Mutating a minibinder against ribosomal protein uL10

The target is large ribosomal subunit protein uL10 from Chloroflexota, or possibly one domain of it.

Target sequence: MPTERKIKQVEMLQDKLDRCSIAVATNPTGVDVNGMNEIRSKLRELNIEYKVVKNTLSYIAAEHADRSGLRDVVKGPTALAFGYGDPTEVAKALEEYIRVNRSPLNIIGALMDNRALNKEQVYQLATLPSKPEIISKMLGSLQSPISKLVGCLQNPMVGLVSTLDNTLRGLVTVIDQRAQQLQDK

Starting binder: SKEAPLRALLLYAYWRFRQVERMVRRRTRRRLSRAEQQELLQIVERQKQRSLRRIRRRVNRDF

Predicted complex (target, then binder):
């Protein structure tokens, strides 16, 4: 019979899995207590929750949250990083922390909207420009000669992400207008 | 190779379009019929497919 503590842990994990945009699985083996506290603190600044999990409890919580793909990601000693916004920022934060601090922390994979990602895919997400990074480059270019603005827009990755974001803003506008039309009738 | 940047952009695009789909379902669940909600989701799906094709085409050209 599960204890009250285990029931509360499953409910907490289920709530996080329901709300998160991405859950990145990491193996914290080799990270000491001070290192774990540092990671938690740094990630909390970015609204990323970091928690060591018992795998069996995480599997139960994932089934309850309709996130059964987590079983394909969580294997071995695992701590989960729960992100609630742009998943590229979670991937970037973990990649940067491991690289800068030479941490033994190892990214195992992630679950993004019930899609299981392997380690390489998480690192690929980390390579995409962030929305603040794109906005900062555009603002700097507006204060520069036109030649620098053209150079910024010629970066293929920034251009593709910017085009996608613009398309999505237009889509949301069209959806809102059509929803209002349908509601008024 | 060209596969790495293509894969990253596709993962990001999938996530962004999922957020729009969730927004449509959340905002319309109590206000529109199932058929009307499906009309909006079809608009999202058509734009998703256009955007994925554009990403694939540009990755092949630029990378």
């Amino acid at each position: 019979m599960p204890t009250e503590r285990k029931i509360k842990q499953v409910e907490m994990l289920q709530d996080k899995l329901d709300r998160c945009s991405i859950a990145v699985a990491t193996n914290p083996t080799g990270v000491d207590v001070n290192g774990m506290n540092e990671i938690r603190s740094k990630l909390r600044e970015l609204n990323i929750e970091y928690k060591v999990v018992k795998n069996t409890l995480s599997y139960i919580a994932a089934e309850h949250a309709d996130r059964s793909g987590l079983r394909d990601v969580v294997k071995g000693p695992t701590a989960l990083a729960f992100g609630y916004g742009d998943p590229t920022e979670v991937a970037k934060a973990l990649e940067e922390y491991i690289r800068v601090n030479r941490s033994p922390l190892n990214i195992i994979g992630a679950l993004m909207d019930n899609r299981a990602l392997n380690k390489e895919q998480v690192y690929q997400l980390a390579t995409l420009p962030s929305k603040p990074e794109i906005i900062s480059k555009m603002l700097g270019s507006l204060q520069s000669p036109i030649s620098k603005l053209v150079g910024c827009l010629q970066n293929p990755m920034v251009g593709l992400v910017s085009t996608l974001d613009n398309t999505l803003r237009g889509l949301v506008t069209v959806i809102d207008q059509r929803a209002q039309q349908l509601q008024d009738k | 190779s060209k596969e790495a940047p293509l894969r990253a952009l596709l993962l990001y695009a999938y996530w962004r379009f999922r957020q729009v789909e969730r927004m449509v379902r959340r905002r319309t669940r109590r206000r529109l019929s199932r058929a009307e909600q499906q009309e909006l989701l079809q608009i999202v799906e058509r734009q998703k497919q256009r955007s994925l094709r554009r990403i694939r085409r540009r990755v092949n050209r630029d990378f």

Every structure and effect described here comes from a computational prediction, and none has been measured.

Trial 1. For L40Y, the prediction is greatly impaired binding. In the starting design, which is the first baseline, Leu40 of the binder's second helix rests against target Ile175, Arg178, Ala179 and Leu182. With tyrosine, no reliable complex emerges. The long phenolic side chain probably cannot fit a space suited to leucine, and the baseline stands.

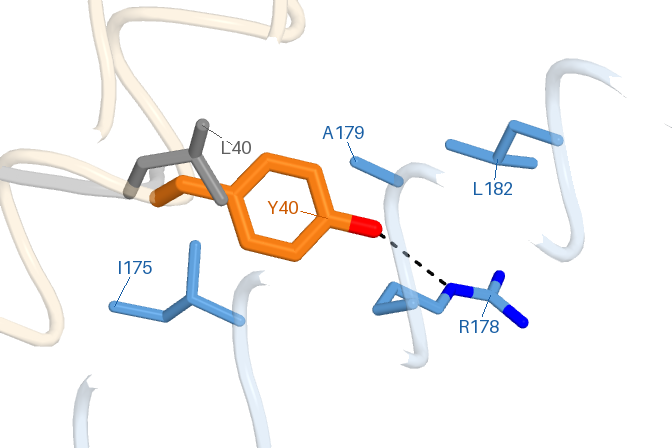
L40Y beside target Ile175, Arg178, Ala179 and Leu182, with the old side chain gray, the new one orange and target residues blue. Only one of the repeated predictions is pictured each time, with dashes for its possible hydrogen bonds; the text counts only contacts that most of the models share.

Trial 2. R18K is expected to leave the complex about as stable as before. Arg18, on the binder's first helix, only grazes target Asp113, while lysine lies more fully against it. Binder Arg16 also comes near the similarly charged target Lys131. The exchange preserves the positive charge, and it is not carried forward.

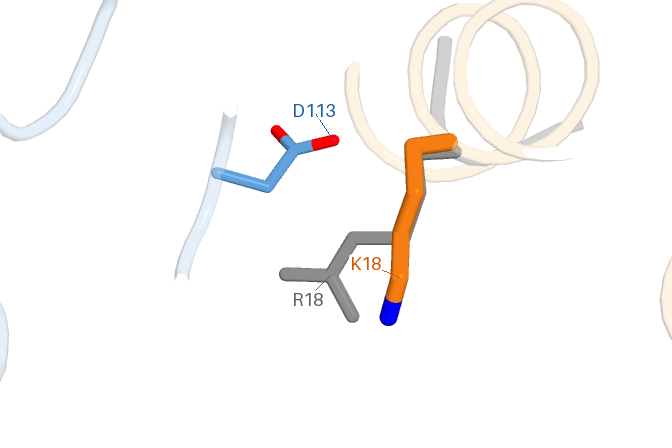
R18K next to target Asp113.

Trial 3. Between the baseline and E36L+V44M, the baseline is predicted to bind far better. On the second helix, binder Glu36 touches target Leu182, and binder Val44 meets target Leu171 and Ile175. The variant has no dependable docked structure. Methionine may crowd a site that suits compact valine, but either mutation could be responsible.

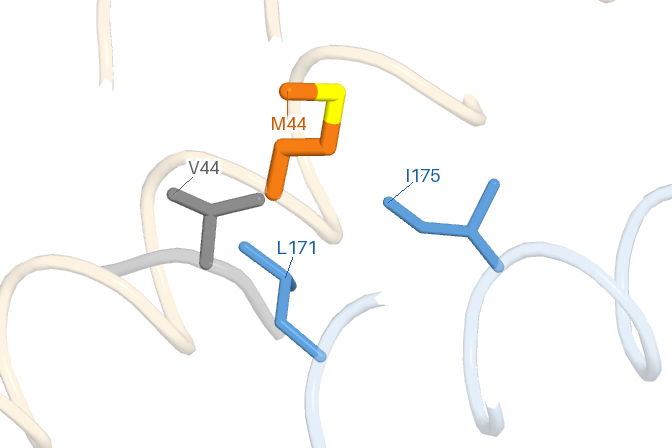
V44M with target Leu171 and Ile175.

Trial 4. With L11K+A13I in the first helix, predicted binding goes down. Binder Leu11 had occupied a hydrophobic patch formed by target Met112, Leu117 and Leu125. The binder now shifts, leaving its Lys11 near target Lys148, a like charge. Isoleucine at position 13 scarcely reaches target Leu164, against which alanine sat snugly, and binder Ala8 and Leu9 lose target Leu128. Placing a charge on a nonpolar patch is a plausible cause, though the two mutations are not separated.

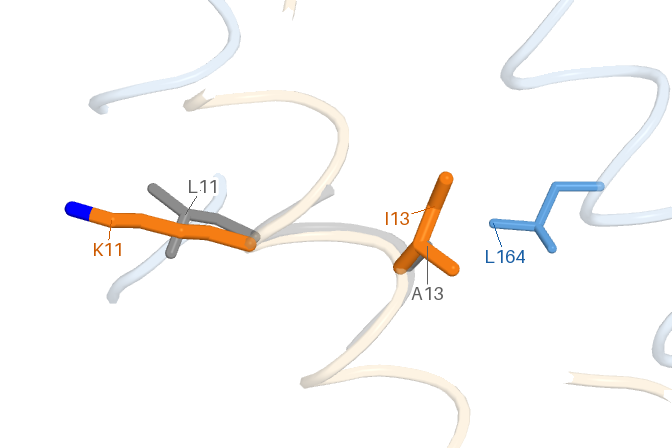
L11K+A13I with target Leu164, the old binder superimposed on the new pose.

Trial 5. The model's result for L40W is severely impaired binding. The contacts of binder Leu40 with target Ile175, Arg178, Ala179 and Leu182 give way to an uncertain placement of the whole binder. Tryptophan is amply hydrophobic, so this result, like that for tyrosine, suggests that size and shape matter here.

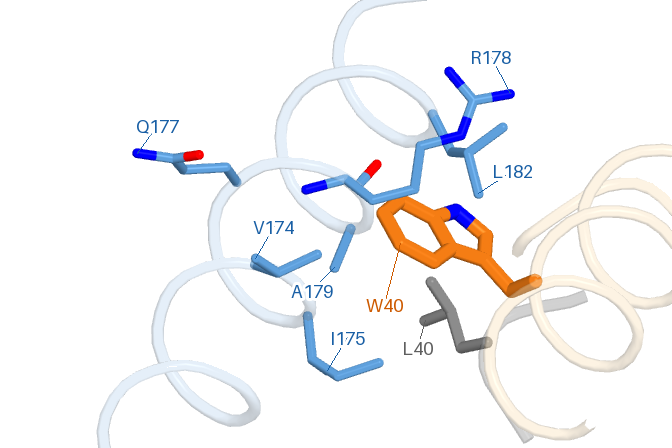
L40W laid onto the earlier pose, among target Val174, Ile175, Gln177, Arg178, Ala179 and Leu182.

Trial 6. E39S+L40V is expected to weaken the complex greatly. Binder Glu39 forms a salt bridge with target Arg178, a residue that binder Leu40 also touches. Serine cannot supply the charge, and valine has less reach than leucine. No trustworthy arrangement is found, and the loss cannot be assigned to one mutation.

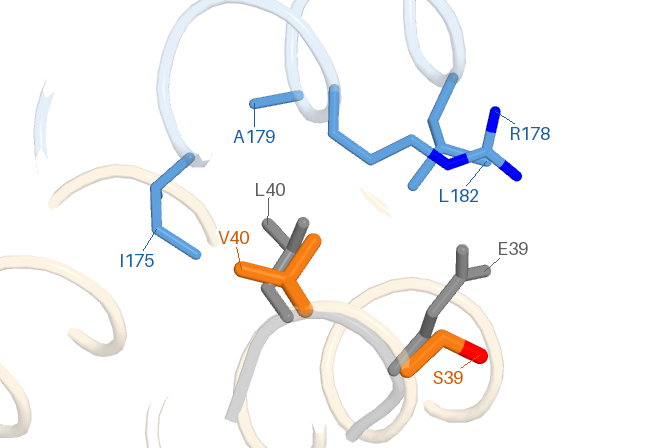
E39S+L40V laid onto the earlier pose, near target Ile175, Arg178, Ala179 and Leu182.

Trial 7. Of the baseline and the W15H variant, the stronger predicted binder is the baseline. Trp15, on the first helix, spreads across target Ser21, Gly85, Asp86 and Pro87. Histidine keeps only Pro87 of these and adds target Met112, while binder Leu9 parts from target Leu128. The smaller, more polar ring probably covers this surface less well than an indole.

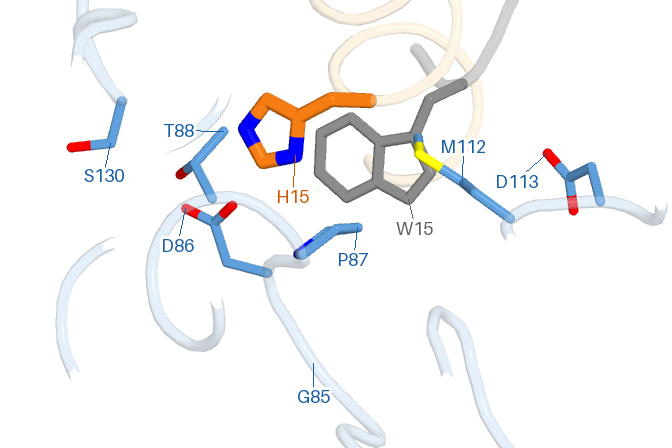
W15H amid target Gly85, Asp86, Pro87, Thr88, Met112, Asp113 and Ser130.

Trial 8. Making W15R+E21R lowers predicted binding. Arginine at binder position 15 finds no lasting partner in place of tryptophan's contacts. Binder Glu21 had no stable contact, and its replacement lies near the positive target Arg67. The binder moves, forming some new contacts but releasing target Leu128 from its Ala8 and Leu9. The result agrees with a need for tryptophan's broad ring, although E21R may contribute.

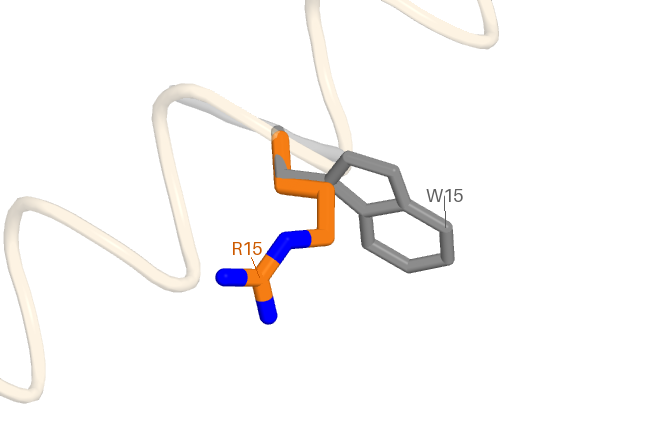
W15R with the old binder superimposed on the new pose, no target residue being close enough to draw.

Trial 9. For R31S, the model gives essentially unaltered binding. Arg31, in the loop between the binder's helices, leans on target Gln183. Serine keeps that contact and adds a hydrogen bond to the same residue. The position appears to tolerate a small polar side chain, but with no clear gain the baseline remains.

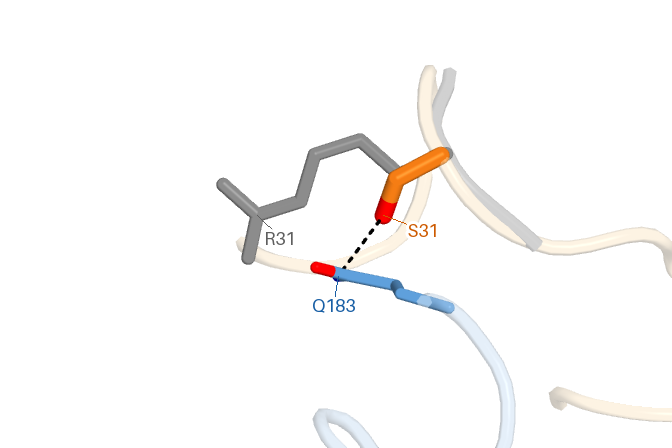
R31S beside target Gln183.

Trial 10. V24F+L40K is expected to destabilize the complex severely. Binder Val24, on the first helix, just brushes target Ile175, which also adjoins binder Leu40. The variant brings a bulky ring and a positive charge to this region and cannot be placed with confidence. Lysine could be disfavored beside target Arg178 and its nonpolar neighbors, but phenylalanine may also crowd the site.

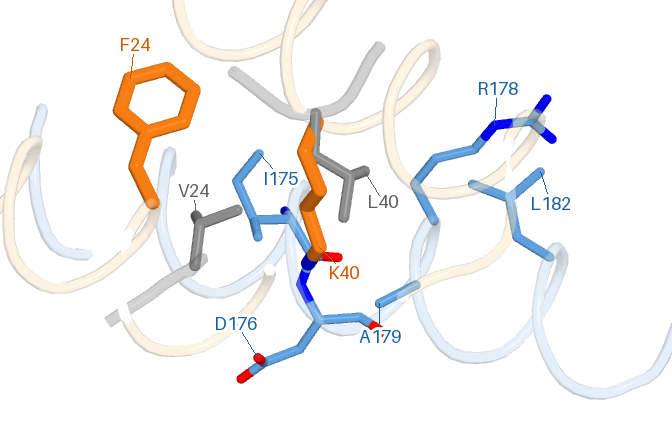
V24F+L40K laid onto the earlier pose, with target Ile175, Asp176, Arg178, Ala179 and Leu182.

Trial 11. Between the baseline and P5K+E36Q, the variant is predicted to bind far better. Binder Pro5 makes only marginal contact with target Met157, whereas lysine lies against both Met157 and Gln124. Binder Gln36 retains the glutamate's contact with target Leu182. The binder's N-terminus now engages target Glu120, through hydrogen bonds from Ser1 and packing by Ala4, although the salt bridge from binder Arg22 to target Asp113 is lost. Replacing proline may help the start of the first helix settle, but neither mutation is tested alone. Both enter the new baseline.

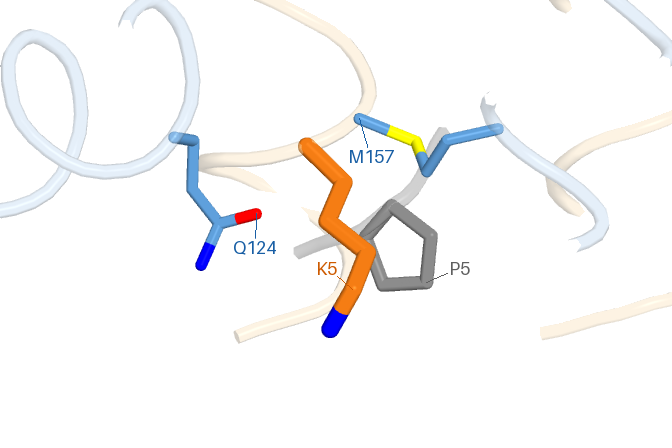
P5K with target Gln124 and Met157.

Trial 12. With A8N, predicted binding falls steeply. Binder Ala8 fits against target Gln124 and Leu125, while asparagine contacts target Ile134 instead. Binder Ser1 and Ala4 also lose their hold on target Glu120. A larger, polar side chain seems to unseat a stretch of helix that alanine lets lie close to the target. Alanine is retained.

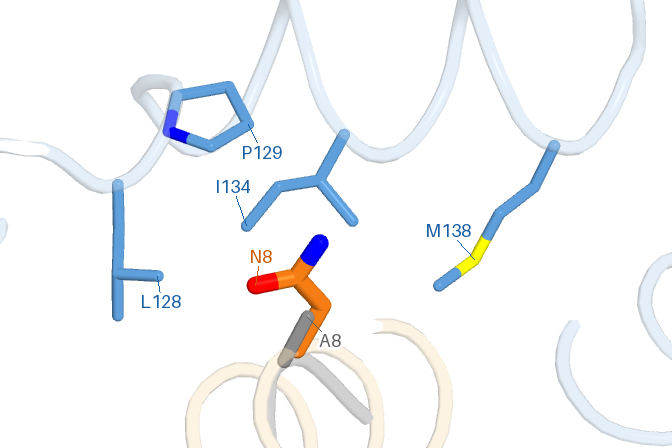
A8N near target Leu128, Pro129, Ile134 and Met138, the old binder superimposed on the new pose.

Trial 13. The model's result for Y14R is improved binding. Tyr14, on the binder's first helix, rests on target Arg115. Arginine puts a positive charge near that same residue, which would ordinarily be unfavorable, so the contacts do not explain the gain. Y14R joins the baseline.

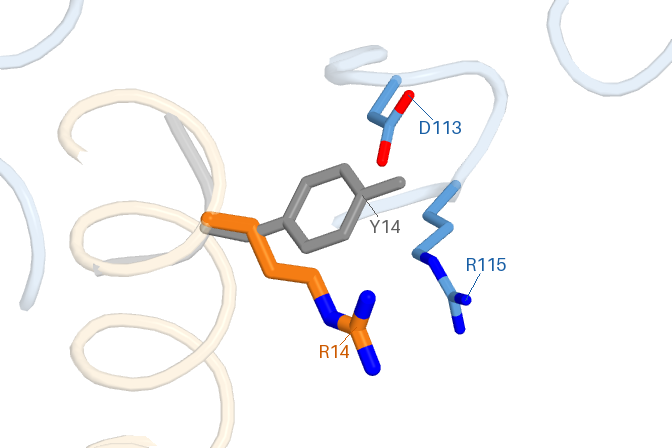
Y14R with target Asp113 and Arg115.

Trial 14. R16Q+S51P is expected to weaken the complex greatly. Binder Arg16 forms a salt bridge with target Asp165 and touches target Leu168, though it lies near target Lys131. Glutamine keeps only the Leu168 contact. Proline removes the faint contact of binder Ser51 with target Thr167 and may distort the second helix. Binder Tyr12 leaves target Leu164, and binder Gln47 leaves Thr167. The lost ion pair, the proline or both could be the cause.

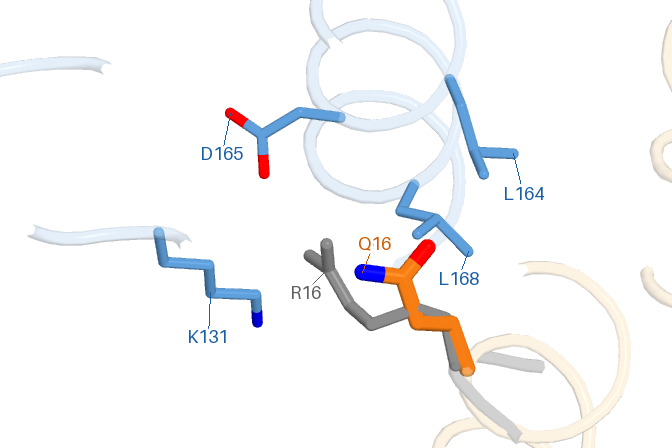
R16Q among target Lys131, Leu164, Asp165 and Leu168.

Trial 15. Of the baseline and the R54Y variant, neither is clearly the better predicted binder. Arg54, on the binder's second helix, touches target Thr163. Tyrosine keeps this contact and extends to target Leu160, which binder Phe63 now also meets. The added packing brings no evident benefit, and arginine stays.

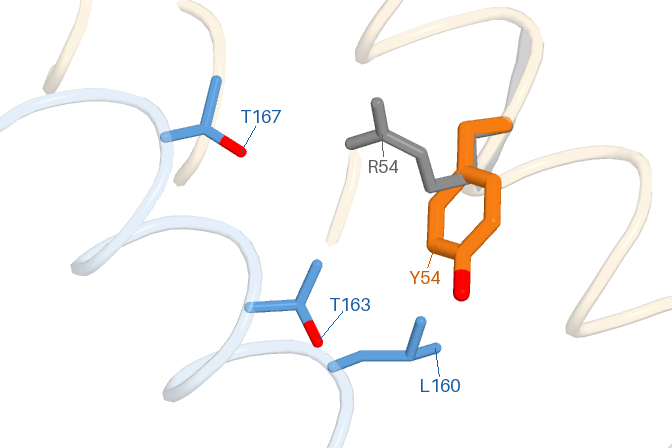
R54Y near target Leu160, Thr163 and Thr167.

Trial 16. When R18K is made in the present baseline, predicted binding holds about steady. Binder Arg18 now forms a salt bridge with target Asp113, and lysine preserves it. As in trial 2, the two basic side chains appear interchangeable, and the baseline is unchanged.

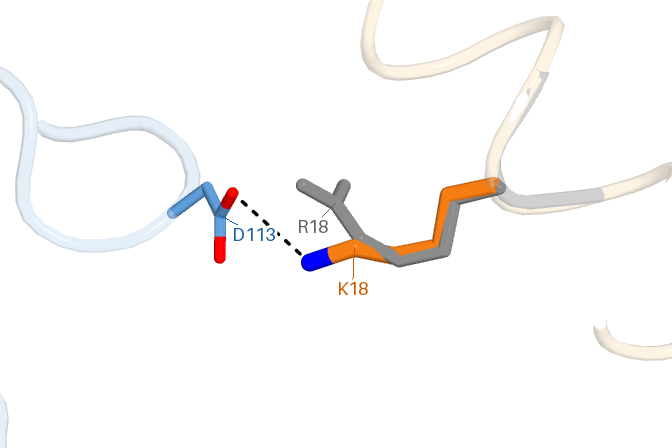
R18K beside target Asp113.

Trial 17. For R7A+R54H, the model gives roughly unaltered binding. Binder Arg7 donates a hydrogen bond to the backbone of target Ala116 and touches target Gln121, and alanine keeps only the latter contact. Histidine at binder position 54 trades arginine's packing against target Thr163 for light contact with Leu160 and Thr163. Neither arginine seems essential, and the pair of mutations is not adopted.

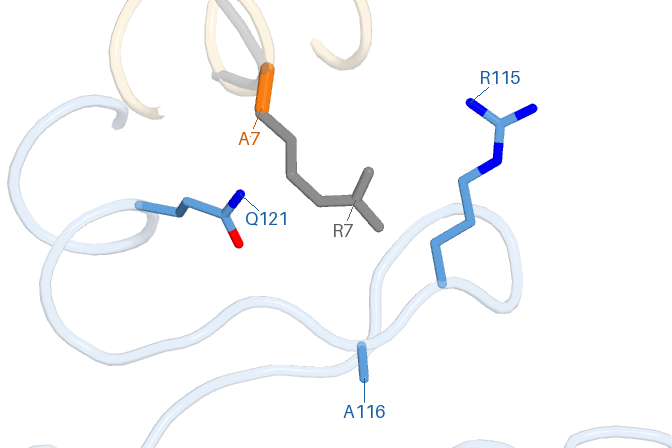
R7A with target Arg115, Ala116 and Gln121.

The best design is the baseline set in trial 13, carrying P5K+Y14R+E36Q. It is predicted to bind far better than the starting design, with a confidently modelled interface.

Final binder: SKEAKLRALLLYARWRFRQVERMVRRRTRRRLSRAQQQELLQIVERQKQRSLRRIRRRVNRDF

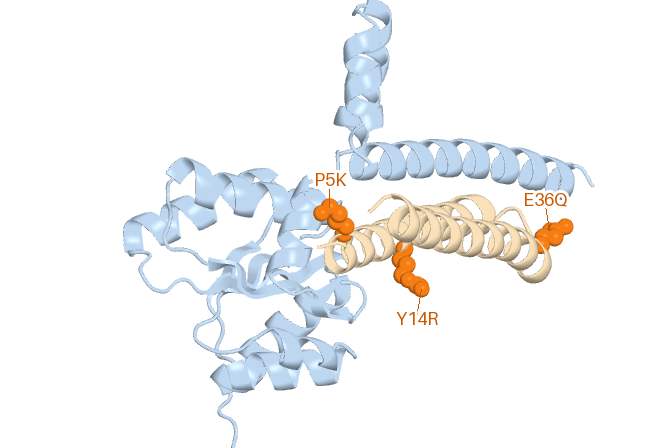
The final complex, with the target pale blue, the binder pale orange and the side chains that differ from the start as orange spheres.

The predictions favor a binder that covers the target's hydrophobic helical surfaces with closely fitted side chains. On the second helix, leucine is preferred at position 40, against target Ile175 to Leu182. Aromatic replacements disrupt the modelled complex, as do valine and lysine in double mutants. On the first helix, position 8 favors small alanine, and position 15 favors broad tryptophan over target Gly85 to Pro87. Binder Leu11 and Val44 also sit on nonpolar patches and are best kept, though the evidence comes from paired mutations. Binder Leu9, Tyr12 and Phe17 add packing along target Leu160, Leu164 and Leu168, but are untested.

Around this core, the predictions favor Lys5 together with Gln36, and arginine over tyrosine at position 14. The salt bridges from binder Arg16 to target Asp165 and from binder Glu39 to target Arg178 seem worth preserving, although neither is tested alone. Position 18 accepts either arginine or lysine, and positions 7, 31 and 54 tolerate the changes tried. The main things to avoid are extra bulk at positions 8 and 40 and, less certainly, charge on the nonpolar patches and proline within the second helix.